Biochemist: The site on bacteriophage Gp15 protein mixes acidic side chains with tyrosines and aliphatic patches. How does a nanobody cover the greasy parts while satisfying the charges?

The target: MINVMLDPLPEEWNGYKVNTSFRIGIQVFLVQYDKELNEYEKSDALIYLLFDEREHPDGDDLRQCVEWFLNGWFHDKPGSSKDNRRLVDYDIDQWRIYADFRQIYGIDLSLDEMHWWMFNGLLWNMPYKQSSFQQVIEIRRKKITSKMGKEERQAIKEAQEMYALEQPEEKKEYTEDEKAKIDEYDQMMAEIRAKKKAEKELGLV

The starting nanobody: QLQLVESGGGLVQAGGSMRLSCAASRNIRYIAIGWHRQAPGKQRELVAKIFLFKTSYADSVKGRFTISRDNTKNTVYLQMNSLKVEDTAVYYCAAFFRAYRFSYWGQGTQVTVSS

Backbone model:
Amino acid sequence: MINVMLDPLPEEWNGYKVNTSFRIGIQVFLVQYDKELNEYEKSDALIYLLFDEREHPDGDDLRQCVEWFLNGWFHDKPGSSKDNRRLVDYDIDQWRIYADFRQIYGIDLSLDEMHWWMFNGLLWNMPYKQSSFQQVIEIRRKKITSKMGKEERQAIKEAQEMYALEQPEEKKEYTEDEKAKIDEYDQMMAEIRAKKKAEKELGLV
Amino acid sequence: QLQLVESGGGLVQAGGSMRLSCAASRNIRYIAIGWHRQAPGKQRELVAKIFLFKTSYADSVKGRFTISRDNTKNTVYLQMNSLKVEDTAVYYCAAFFRAYRFSYWGQGTQVTVSS
């Protein structure tokens, strides 16, 4: 368990160096909610964002690494939140987040750099009364109960309509055309590697 | 599905310049896009690649070629300067998906550099 007051924040997962800037974290979130990307395209964007051209984990290891990066800052009780709804959109909420960091912490997010975990720790622990971001999050999160009066329920509904976020769609699979292009690329790369190996064995390189 | 269409190829004298365009059918902000080329009788080779703000180039074109992107037009450009006869090839625009080892390819545009 990392203690942010004692320990440096990690920049590796299982020997893989990870890009841990909060700017990378924001882009990972925007990729995950991008309606024009299928799941394969999202995974590929995540690889480029987190690892550049470096070595990267594959398959379930990649999934575990991404989960660690996105959520490793959060140490509250497991399962304490059952709401999986999208609560933040870094494009829609950008000015609320930017202004709150300026006002509350004196941090200019357009200039400063910090680890994704530090950014989340600061963002999600802002004092409610001073943070327009936190107030919008509470509006999105609030559940209407039978104990509320008619006027209160209507006010909550109107506020929620004002700040509503679009919810994610179901995952899409590769088309057969996409699968065929995977095979074509693999064949091309195999031929390139075989040519280079043959040239090296003959002493031409 | 992502579709890529190249344009801007043609005949140019050695030492000249040319800009290739790759128009995408949808938003490519989070998609790695690159230019490949294939000369007659040779294997297709990666020339330049761009993802967000990061670019990379083959050693044979560094300093002469520049890849860039305009997300508002869903278009990737390859600016080719100081062209050499050995740059003669069919140039392909491609989208790369390393995690799943596939790509979308354009149909290609011919670039011919005359001496």
């Amino acid at each position: 368990m990392i203690n942010v007051m004692l320990d440096p924040l990690p920049e590796e997962w299982n020997g893989y160096k990870v890009n841990t800037s909060f700017r990378i974290g924001i882009q990972v979130f925007l990729v995950q909610y991008d309606k024009e990307l299928n799941e394969y395209e999202k995974s590929d964007a995540l690889i480029y964002l987190l690892f550049d051209e470096r070595e990267h984990p594959d398959g379930d290891d990649l999934r575990q690494c991404v989960e660690w990066f996105l959520n490793g800052w959060f140490h509250d009780k497991p399962g304490s939140s059952k709401d999986n709804r999208r609560l933040v959109d870094y494009d829609i909420d950008q000015w609320r987040i930017y202004a709150d960091f300026r006002q509350i912490y004196g941090i200019d997010l357009s200039l400063d750099e910090m680890h994704w975990w530090m950014f989340n720790g600061l963002l999600w622990n802002m004092p409610y009364k001073q943070s327009s971001f936190q107030q919008v999050i509470e509006i999105r999160r609030k559940k209407i109960t039978s104990k509320m009066g008619k006027e209160e329920r209507q006010a909550i509904k109107e506020a929620q309509e004002m700040y509503a976020l679009e919810q994610p769609e179901e995952k899409k699979e590769y088309t057969e055309d996409e699968k065929a292009k995977i095979d074509e690329y693999d064949q091309m790369m195999a031929e390139i590697r075989a040519k280079k190996k043959a040239e090296k064995e003959l002493g031409l390189v | 599905q992502l579709q890529l269409v190249e344009s801007g190829g043609g005949l140019v004298q050695a030492g000249g310049s040319m800009r290739l365009s790759c128009a995408a059918s949808r938003n490519i902000r989070y998609i790695a896009i690159g230019w490949h080329r294939q000369a007659p009788g040779k294997q297709r080779e990666l020339v330049a690649k761009i993802f967000l703000f990061k670019t990379s180039y083959a050693d044979s074109v560094k300093g002469r070629f520049t890849i860039s992107r305009d997300n508002t037009k869903n278009t990737v450009y390859l600016q080719m300067n100081s062209l050499k006869v050995e740059d003669t090839a069919v140039y392909y625009c491609a989208a790369f998906f390393r995690a799943y080892r596939f790509s979308y390819w354009g149909q290609g545009t011919q670039v011919t550099v005359s001496s």

Structural biologist: Initially, binder Arg26, Lys49, Lys54 and Arg98 pair with carboxylates, while aromatic rings rest against the target's helices. Every structure and outcome here is computed, not measured. Numbering runs sequentially along each chain, without an antibody scheme.

Biochemist: In the binder, do leucine in place of Phe51 and methionine in place of Phe96 improve complementarity?

Structural biologist: No, predicted binding worsens, so the start stays. Phe51 in CDR2 lies against target Ala45, Tyr48 and Leu49, and Phe96 in CDR3 against target Tyr185. Flexible chains may cover these less well, but the variant cannot be placed reliably.

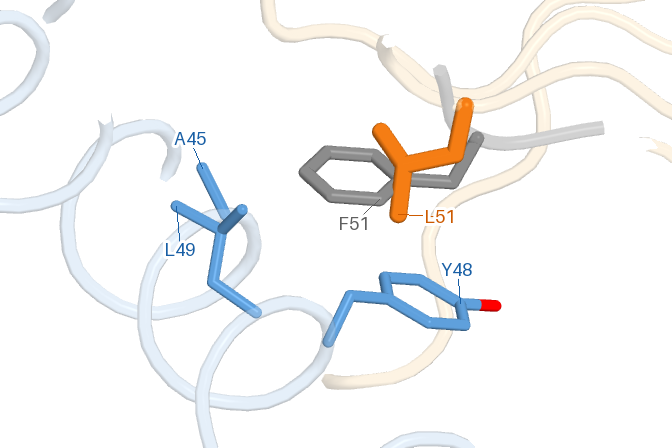
Leucine (orange) in place of Phe51 (gray), with target Ala45, Tyr48 and Leu49 (blue). In every panel, a dashed line is a polar contact in that particular model; the text goes by what most predictions agree on, which may be fewer bonds.

Biochemist: Take isoleucine in place of Tyr30 and tyrosine in place of both Ala32 and Phe97. Does binding drop?

Structural biologist: Yes, the predicted drop is large. The original residues meet target Val31 and Leu37, Tyr48, and Glu41 and Asp44, respectively. A ring at binder position 32 might crowd Tyr48, though no dependable pose confirms that.

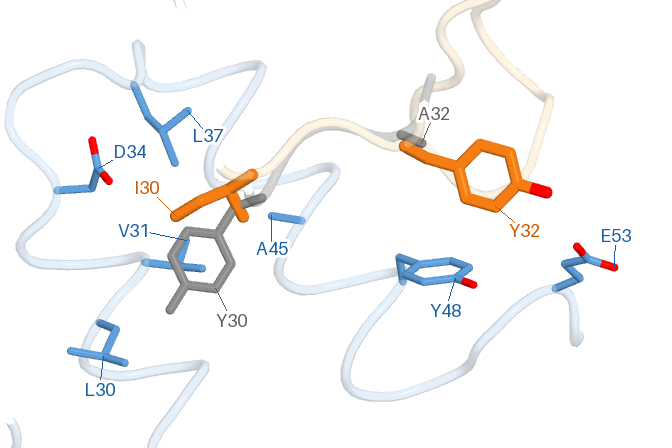
Isoleucine in place of Tyr30 and tyrosine in place of Ala32, with target Val31, Leu37 and Tyr48.

Biochemist: Gain, loss or no change from glycine in place of Tyr30, tyrosine in place of Arg98 and glutamine in place of Tyr100?

Structural biologist: A large predicted loss. Binder Arg98 forms a salt bridge with target Glu53, and the two tyrosines cover target Val31 and Tyr40. Losing the charge and those rings plausibly hurts, but the new arrangement is uncertain.

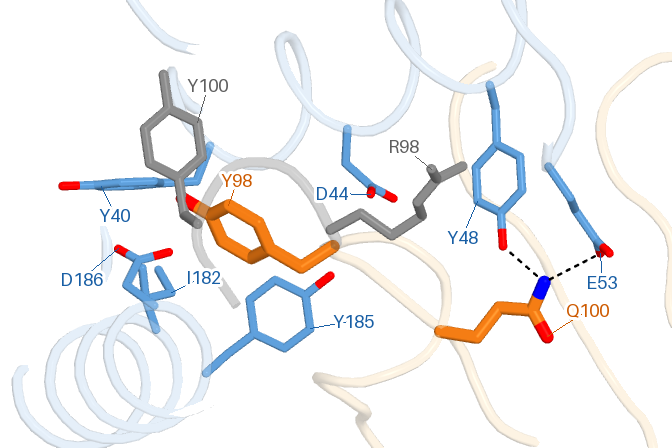
Tyrosine in place of Arg98 and glutamine in place of Tyr100, with target Tyr40, Asp44 and Glu53.

Biochemist: I need to match the start at least. Do aspartate in place of Phe53 and isoleucine in place of Phe96 clear that bar?

Structural biologist: Yes, by a wide predicted margin, making this the best design so far. Binder position 53 has no stable contact either way. Position 96 leaves target Tyr185 and only grazes Asp44 and Tyr48, while binder Phe102 loses target Lys181. The contacts don't explain the gain.

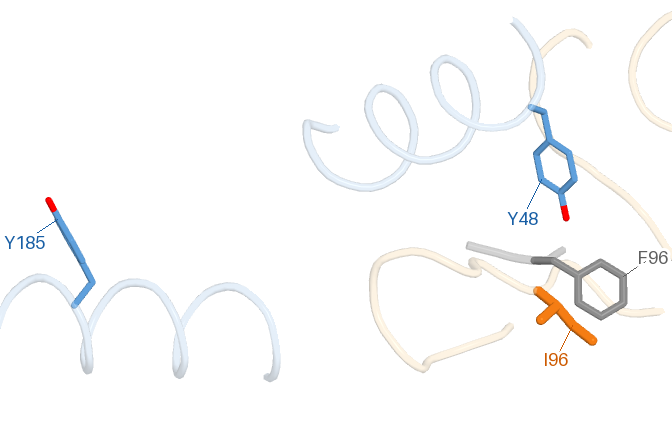
Isoleucine in place of Phe96, with target Tyr48 and Tyr185.

Biochemist: Building on that, should tyrosine in place of Phe51 and valine in place of Arg98 keep, gain or lose binding?

Structural biologist: They are expected to lose binding. Tyr51 hydrogen-bonds to the target's Ala45 backbone but leaves Leu49. Val98 keeps the backbone bond to target Asp44 and contact with Tyr48, yet loses Asp52 and Glu53. A short, neutral chain probably suits that acidic loop poorly.

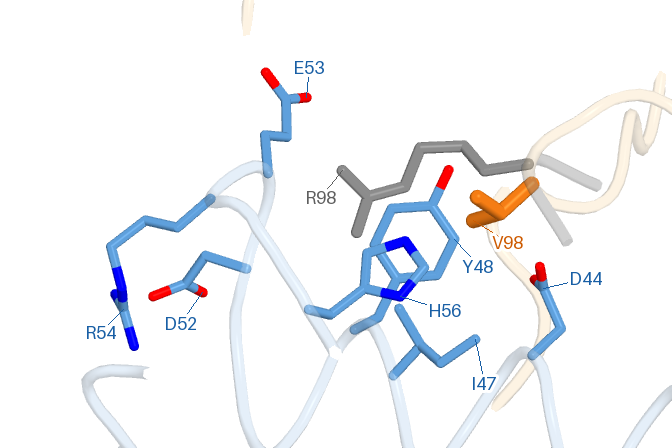
Valine in place of Arg98, with target Asp44, Tyr48, Asp52 and Glu53.

Biochemist: Would arginine in place of Lys54, proline in place of Arg101 and glutamate in place of Phe102 strengthen the grip?

Structural biologist: Yes, modelled binding strengthens, and all three carry forward. Binder Arg54 keeps the salt bridge to target Asp52 and adds a hydrogen bond to Tyr48's backbone. Pro101 and Glu102 make no lasting contact. Proline may stiffen CDR3, but the pose shifts and no mutation earns sole credit.

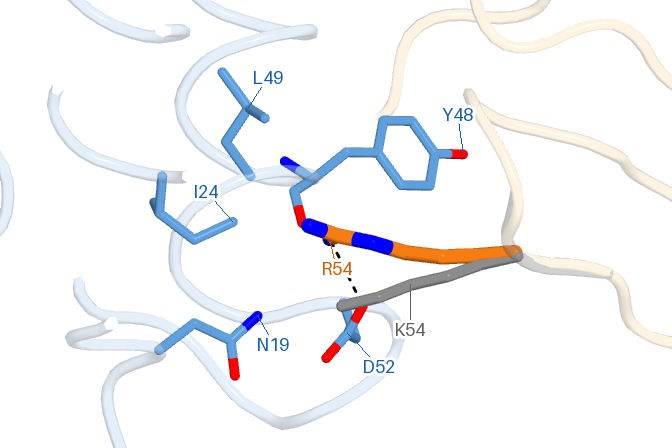
Arginine in place of Lys54, with target Tyr48 and Asp52, the old binder overlaid on the new pose.

Biochemist: Do leucine in place of Ile31 and tyrosine in place of Phe51 improve the fit?

Structural biologist: No, computed binding worsens. Position 31 in CDR1 moves from target Leu37 to Glu41, seemingly a poorer partner for a hydrocarbon. Tyr51 again bonds to the target's Ala45 backbone, but the binder shifts and its Arg54 loses the bond to target Tyr48.

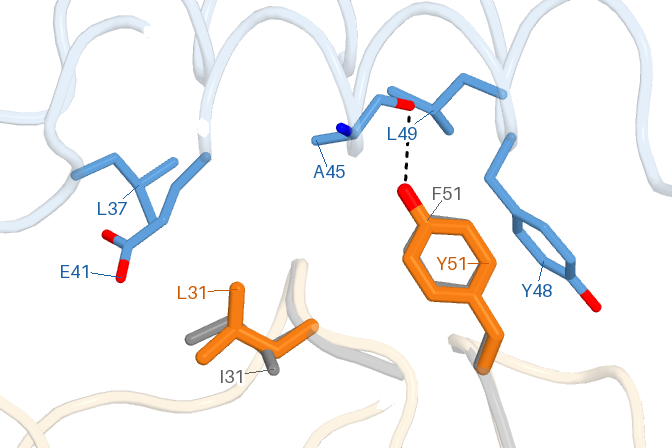
Tyrosine in place of Phe51 and leucine in place of Ile31, with target Leu37, Glu41 and Ala45.

Biochemist: Judge valine in place of Phe51, tryptophan in place of Arg54 and tyrosine in place of Ala99. Does binding fall?

Structural biologist: Yes, it is predicted to fall. Val51 retains only target Tyr48, and Trp54 touches target Asp52 without pairing its charge. In the shifted pose, Tyr99 reaches target Ile47, His56 and Met189, apparently without compensating.

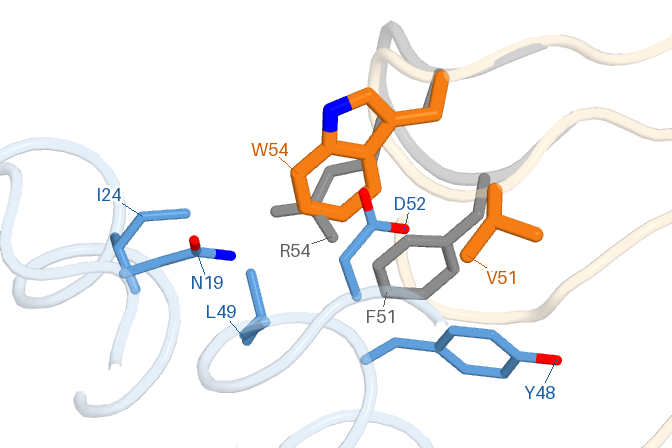
Tryptophan in place of Arg54 and valine in place of Phe51, with target Tyr48, Leu49 and Asp52.

Biochemist: Lysine in place of Arg26 and tyrosine in place of Asn27: gain, loss or no change?

Structural biologist: A predicted loss. Lys26 preserves both the salt bridge to target Glu41 and the hydrogen bond to Glu36. Tyr27 loses asparagine's backbone bond to Glu36, which may matter, as may an accompanying shift in pose.

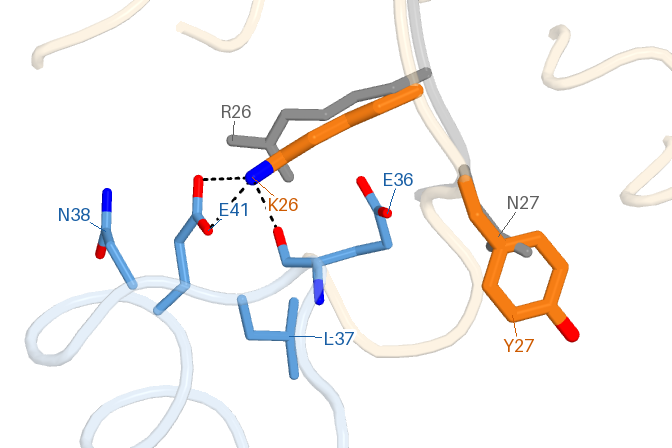
Lysine in place of Arg26 and tyrosine in place of Asn27, with target Glu36 and Glu41.

Biochemist: Do lysine in place of Arg54, phenylalanine in place of Glu102 and glycine in place of Ser103 at least match the best design so far?

Structural biologist: Yes, they surpass it in prediction and are kept. Lys54 still pairs with target Asp52, Phe102 now rests on target Tyr40, and position 103 stays out of contact. As the binder resettles, its Phe97 also reaches Tyr40, and its Tyr104 hydrogen-bonds to target Asn38 and Glu41. Better seating of CDR3 is a plausible cause.

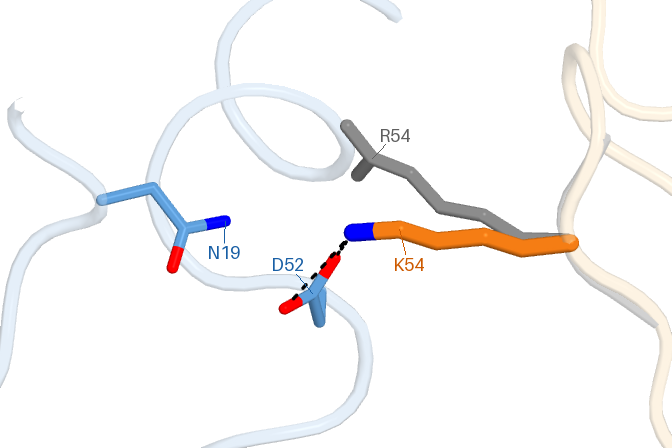
Lysine in place of Arg54, with target Asn19 and Asp52.

Biochemist: What is expected from isoleucine in place of Tyr100, arginine in place of Pro101 and leucine in place of Phe102?

Structural biologist: Weaker predicted binding. Ile100 keeps target Tyr40, but positions 100 and 101 both release target Tyr185, and Leu102 lacks phenylalanine's contact with Tyr40. The binder's rings probably cover these tyrosines better.

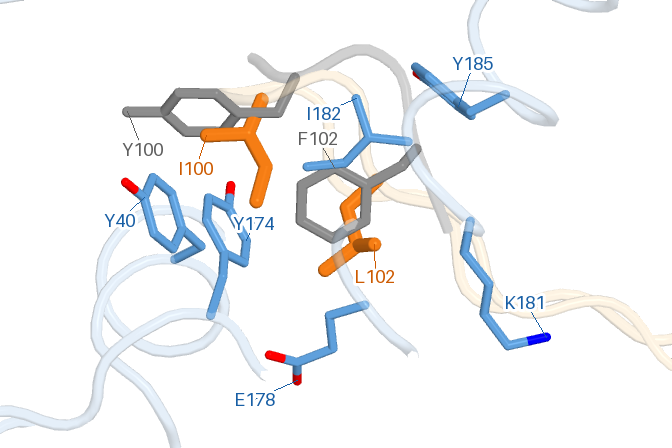
Isoleucine in place of Tyr100 and leucine in place of Phe102, with target Tyr40 and Tyr185.

Biochemist: Would proline in place of both Ala32 and Arg98, with phenylalanine in place of Tyr100, tighten the hold?

Structural biologist: No, the modelled hold weakens greatly. Arg98 hydrogen-bonds to target Asp44 and the backbone of target Asp52, Glu53 and Arg54. Pro98, lacking both an amide hydrogen and a long side chain, merely brushes Asp44. Pro32 keeps target Tyr48, while Phe100 loses target Tyr185.

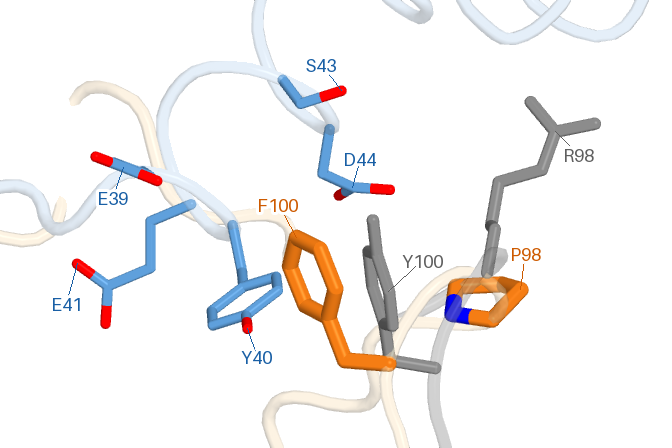
Proline in place of Arg98 and phenylalanine in place of Tyr100, with target Tyr40 and Asp44.

Biochemist: Is complementarity better with asparagine in place of Lys49, leucine in place of Pro101 and methionine in place of Tyr104?

Structural biologist: No, predicted binding is far worse, in a different pose. Asn49 loses the salt bridge to target Glu53, and Met104 the hydrogen bonds to target Asn38 and Glu41. Leu101 finds target Tyr174, Glu178 and Ile182, seemingly a poor exchange for those polar anchors.

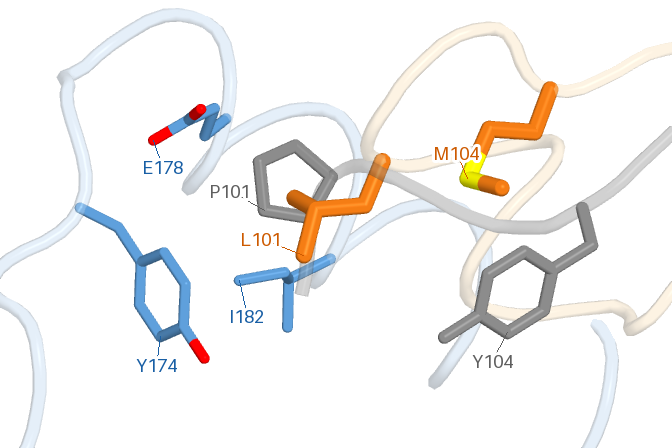
Leucine in place of Pro101 and methionine in place of Tyr104, with target Tyr174, Glu178 and Ile182.

Biochemist: Consider valine in place of Tyr30, lysine in place of Tyr100 and histidine in place of Tyr104. Does binding drop?

Structural biologist: Yes, steeply in the prediction. This step removes tyrosines that meet target Gln27 and Val31, Tyr40 and Tyr185, and Asn38 and Glu41, respectively. Several patches may loosen together, though no trustworthy pose emerges.

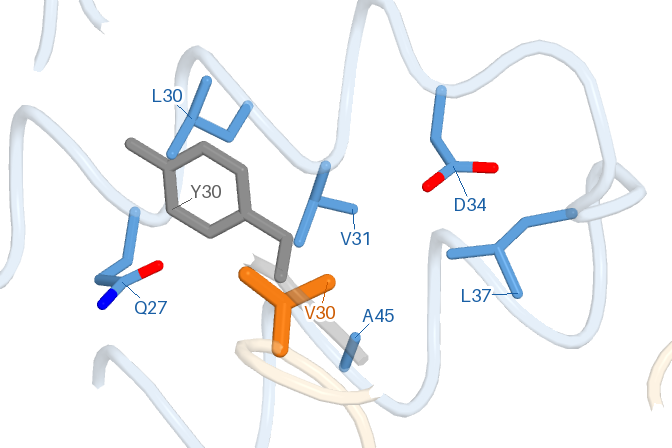
Valine in place of Tyr30, with target Gln27 and Val31.

Biochemist: Gain, loss or neither from threonine in place of Tyr30, isoleucine in place of Ala32 and tryptophan in place of Phe51?

Structural biologist: A large computed loss. Ala32 and Phe51 both touch target Tyr48, so enlarging them could crowd it, while threonine offers target Val31 less surface. The variant's placement is too uncertain to check this.

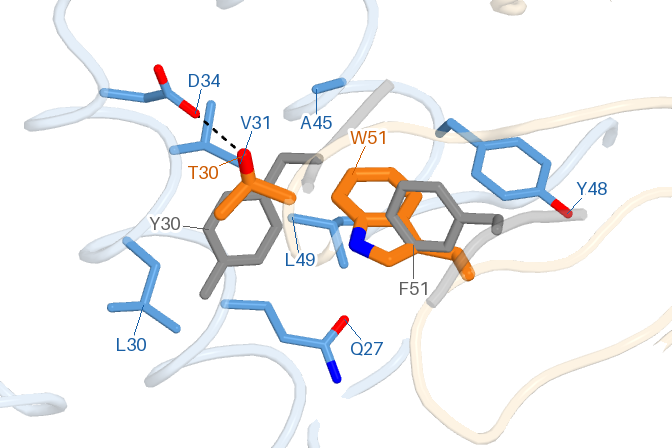
Threonine in place of Tyr30 and tryptophan in place of Phe51, with target Val31, Tyr48 and Leu49.

Biochemist: Can methionine in place of Arg26 and aspartate in place of Leu52 equal the best design so far?

Structural biologist: No, predicted binding falls far short. Met26 touches target Glu36 but forfeits the hydrogen bond there and the salt bridge to Glu41. Binder Asp52 gains a hydrogen bond to target Gln27, yet the pose shifts and packing against target Tyr40, Ile47 and Tyr48 thins.

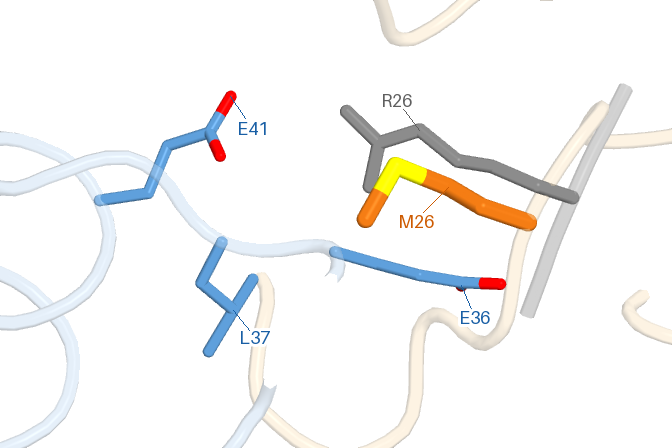
Methionine in place of Arg26, with target Glu36, Leu37 and Glu41.

Biochemist: With proline in place of Ala32, glycine in place of Arg98 and arginine in place of Pro101, is binding likely kept, gained or lost?

Structural biologist: A heavy loss is expected. Pro32 and Arg101 maintain contact with target Tyr48 and Tyr185. Gly98 keeps only the backbone bond to target Asp44, suggesting that this bond cannot substitute for the arginine side chain.

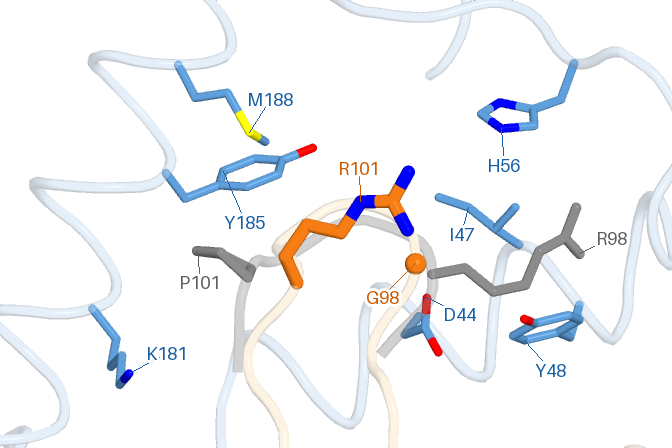
Glycine in place of Arg98 and arginine in place of Pro101, with target Asp44, Tyr48 and Tyr185.

Biochemist: Which design is best overall?

Structural biologist: The one from the tenth step, predicted to bind far better than the start. It has aspartate in place of Phe53, isoleucine in place of Phe96, proline in place of Arg101 and glycine in place of Ser103.

Its sequence: QLQLVESGGGLVQAGGSMRLSCAASRNIRYIAIGWHRQAPGKQRELVAKIFLDKTSYADSVKGRFTISRDNTKNTVYLQMNSLKVEDTAVYYCAAIFRAYPFGYWGQGTQVTVSS

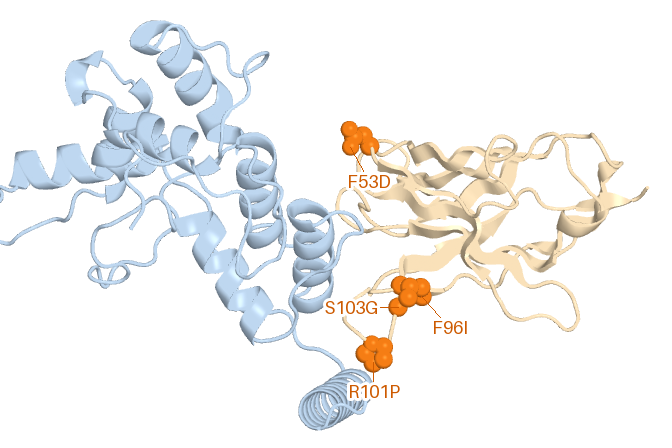
The final complex, target pale blue and binder pale orange, with side chains that differ from the start as orange spheres.

Biochemist: What does this target want from a binder?

Structural biologist: The predictions favor positive side chains facing its acidic regions: binder Arg26 at target Glu41, Lys49 at Glu53, lysine or arginine at position 54 beside Asp52, and Arg98 reaching the backbone around Glu53. They also favor rings on the helices: binder Tyr30 on target Val31, Phe51 on Tyr48 alongside a small Ala32, and Phe97, Tyr100 and Phe102 around Tyr40. Binder Pro101 covers target Tyr185, and Tyr104 supplies hydrogen bonds to target Asn38 and Glu41.

Because the mutations come in groups, each preference is an inference. The predictions disfavor neutralizing those charged anchors, stripping the tyrosines, or changing the size of the side chains against target Tyr48, even when new contacts appear elsewhere.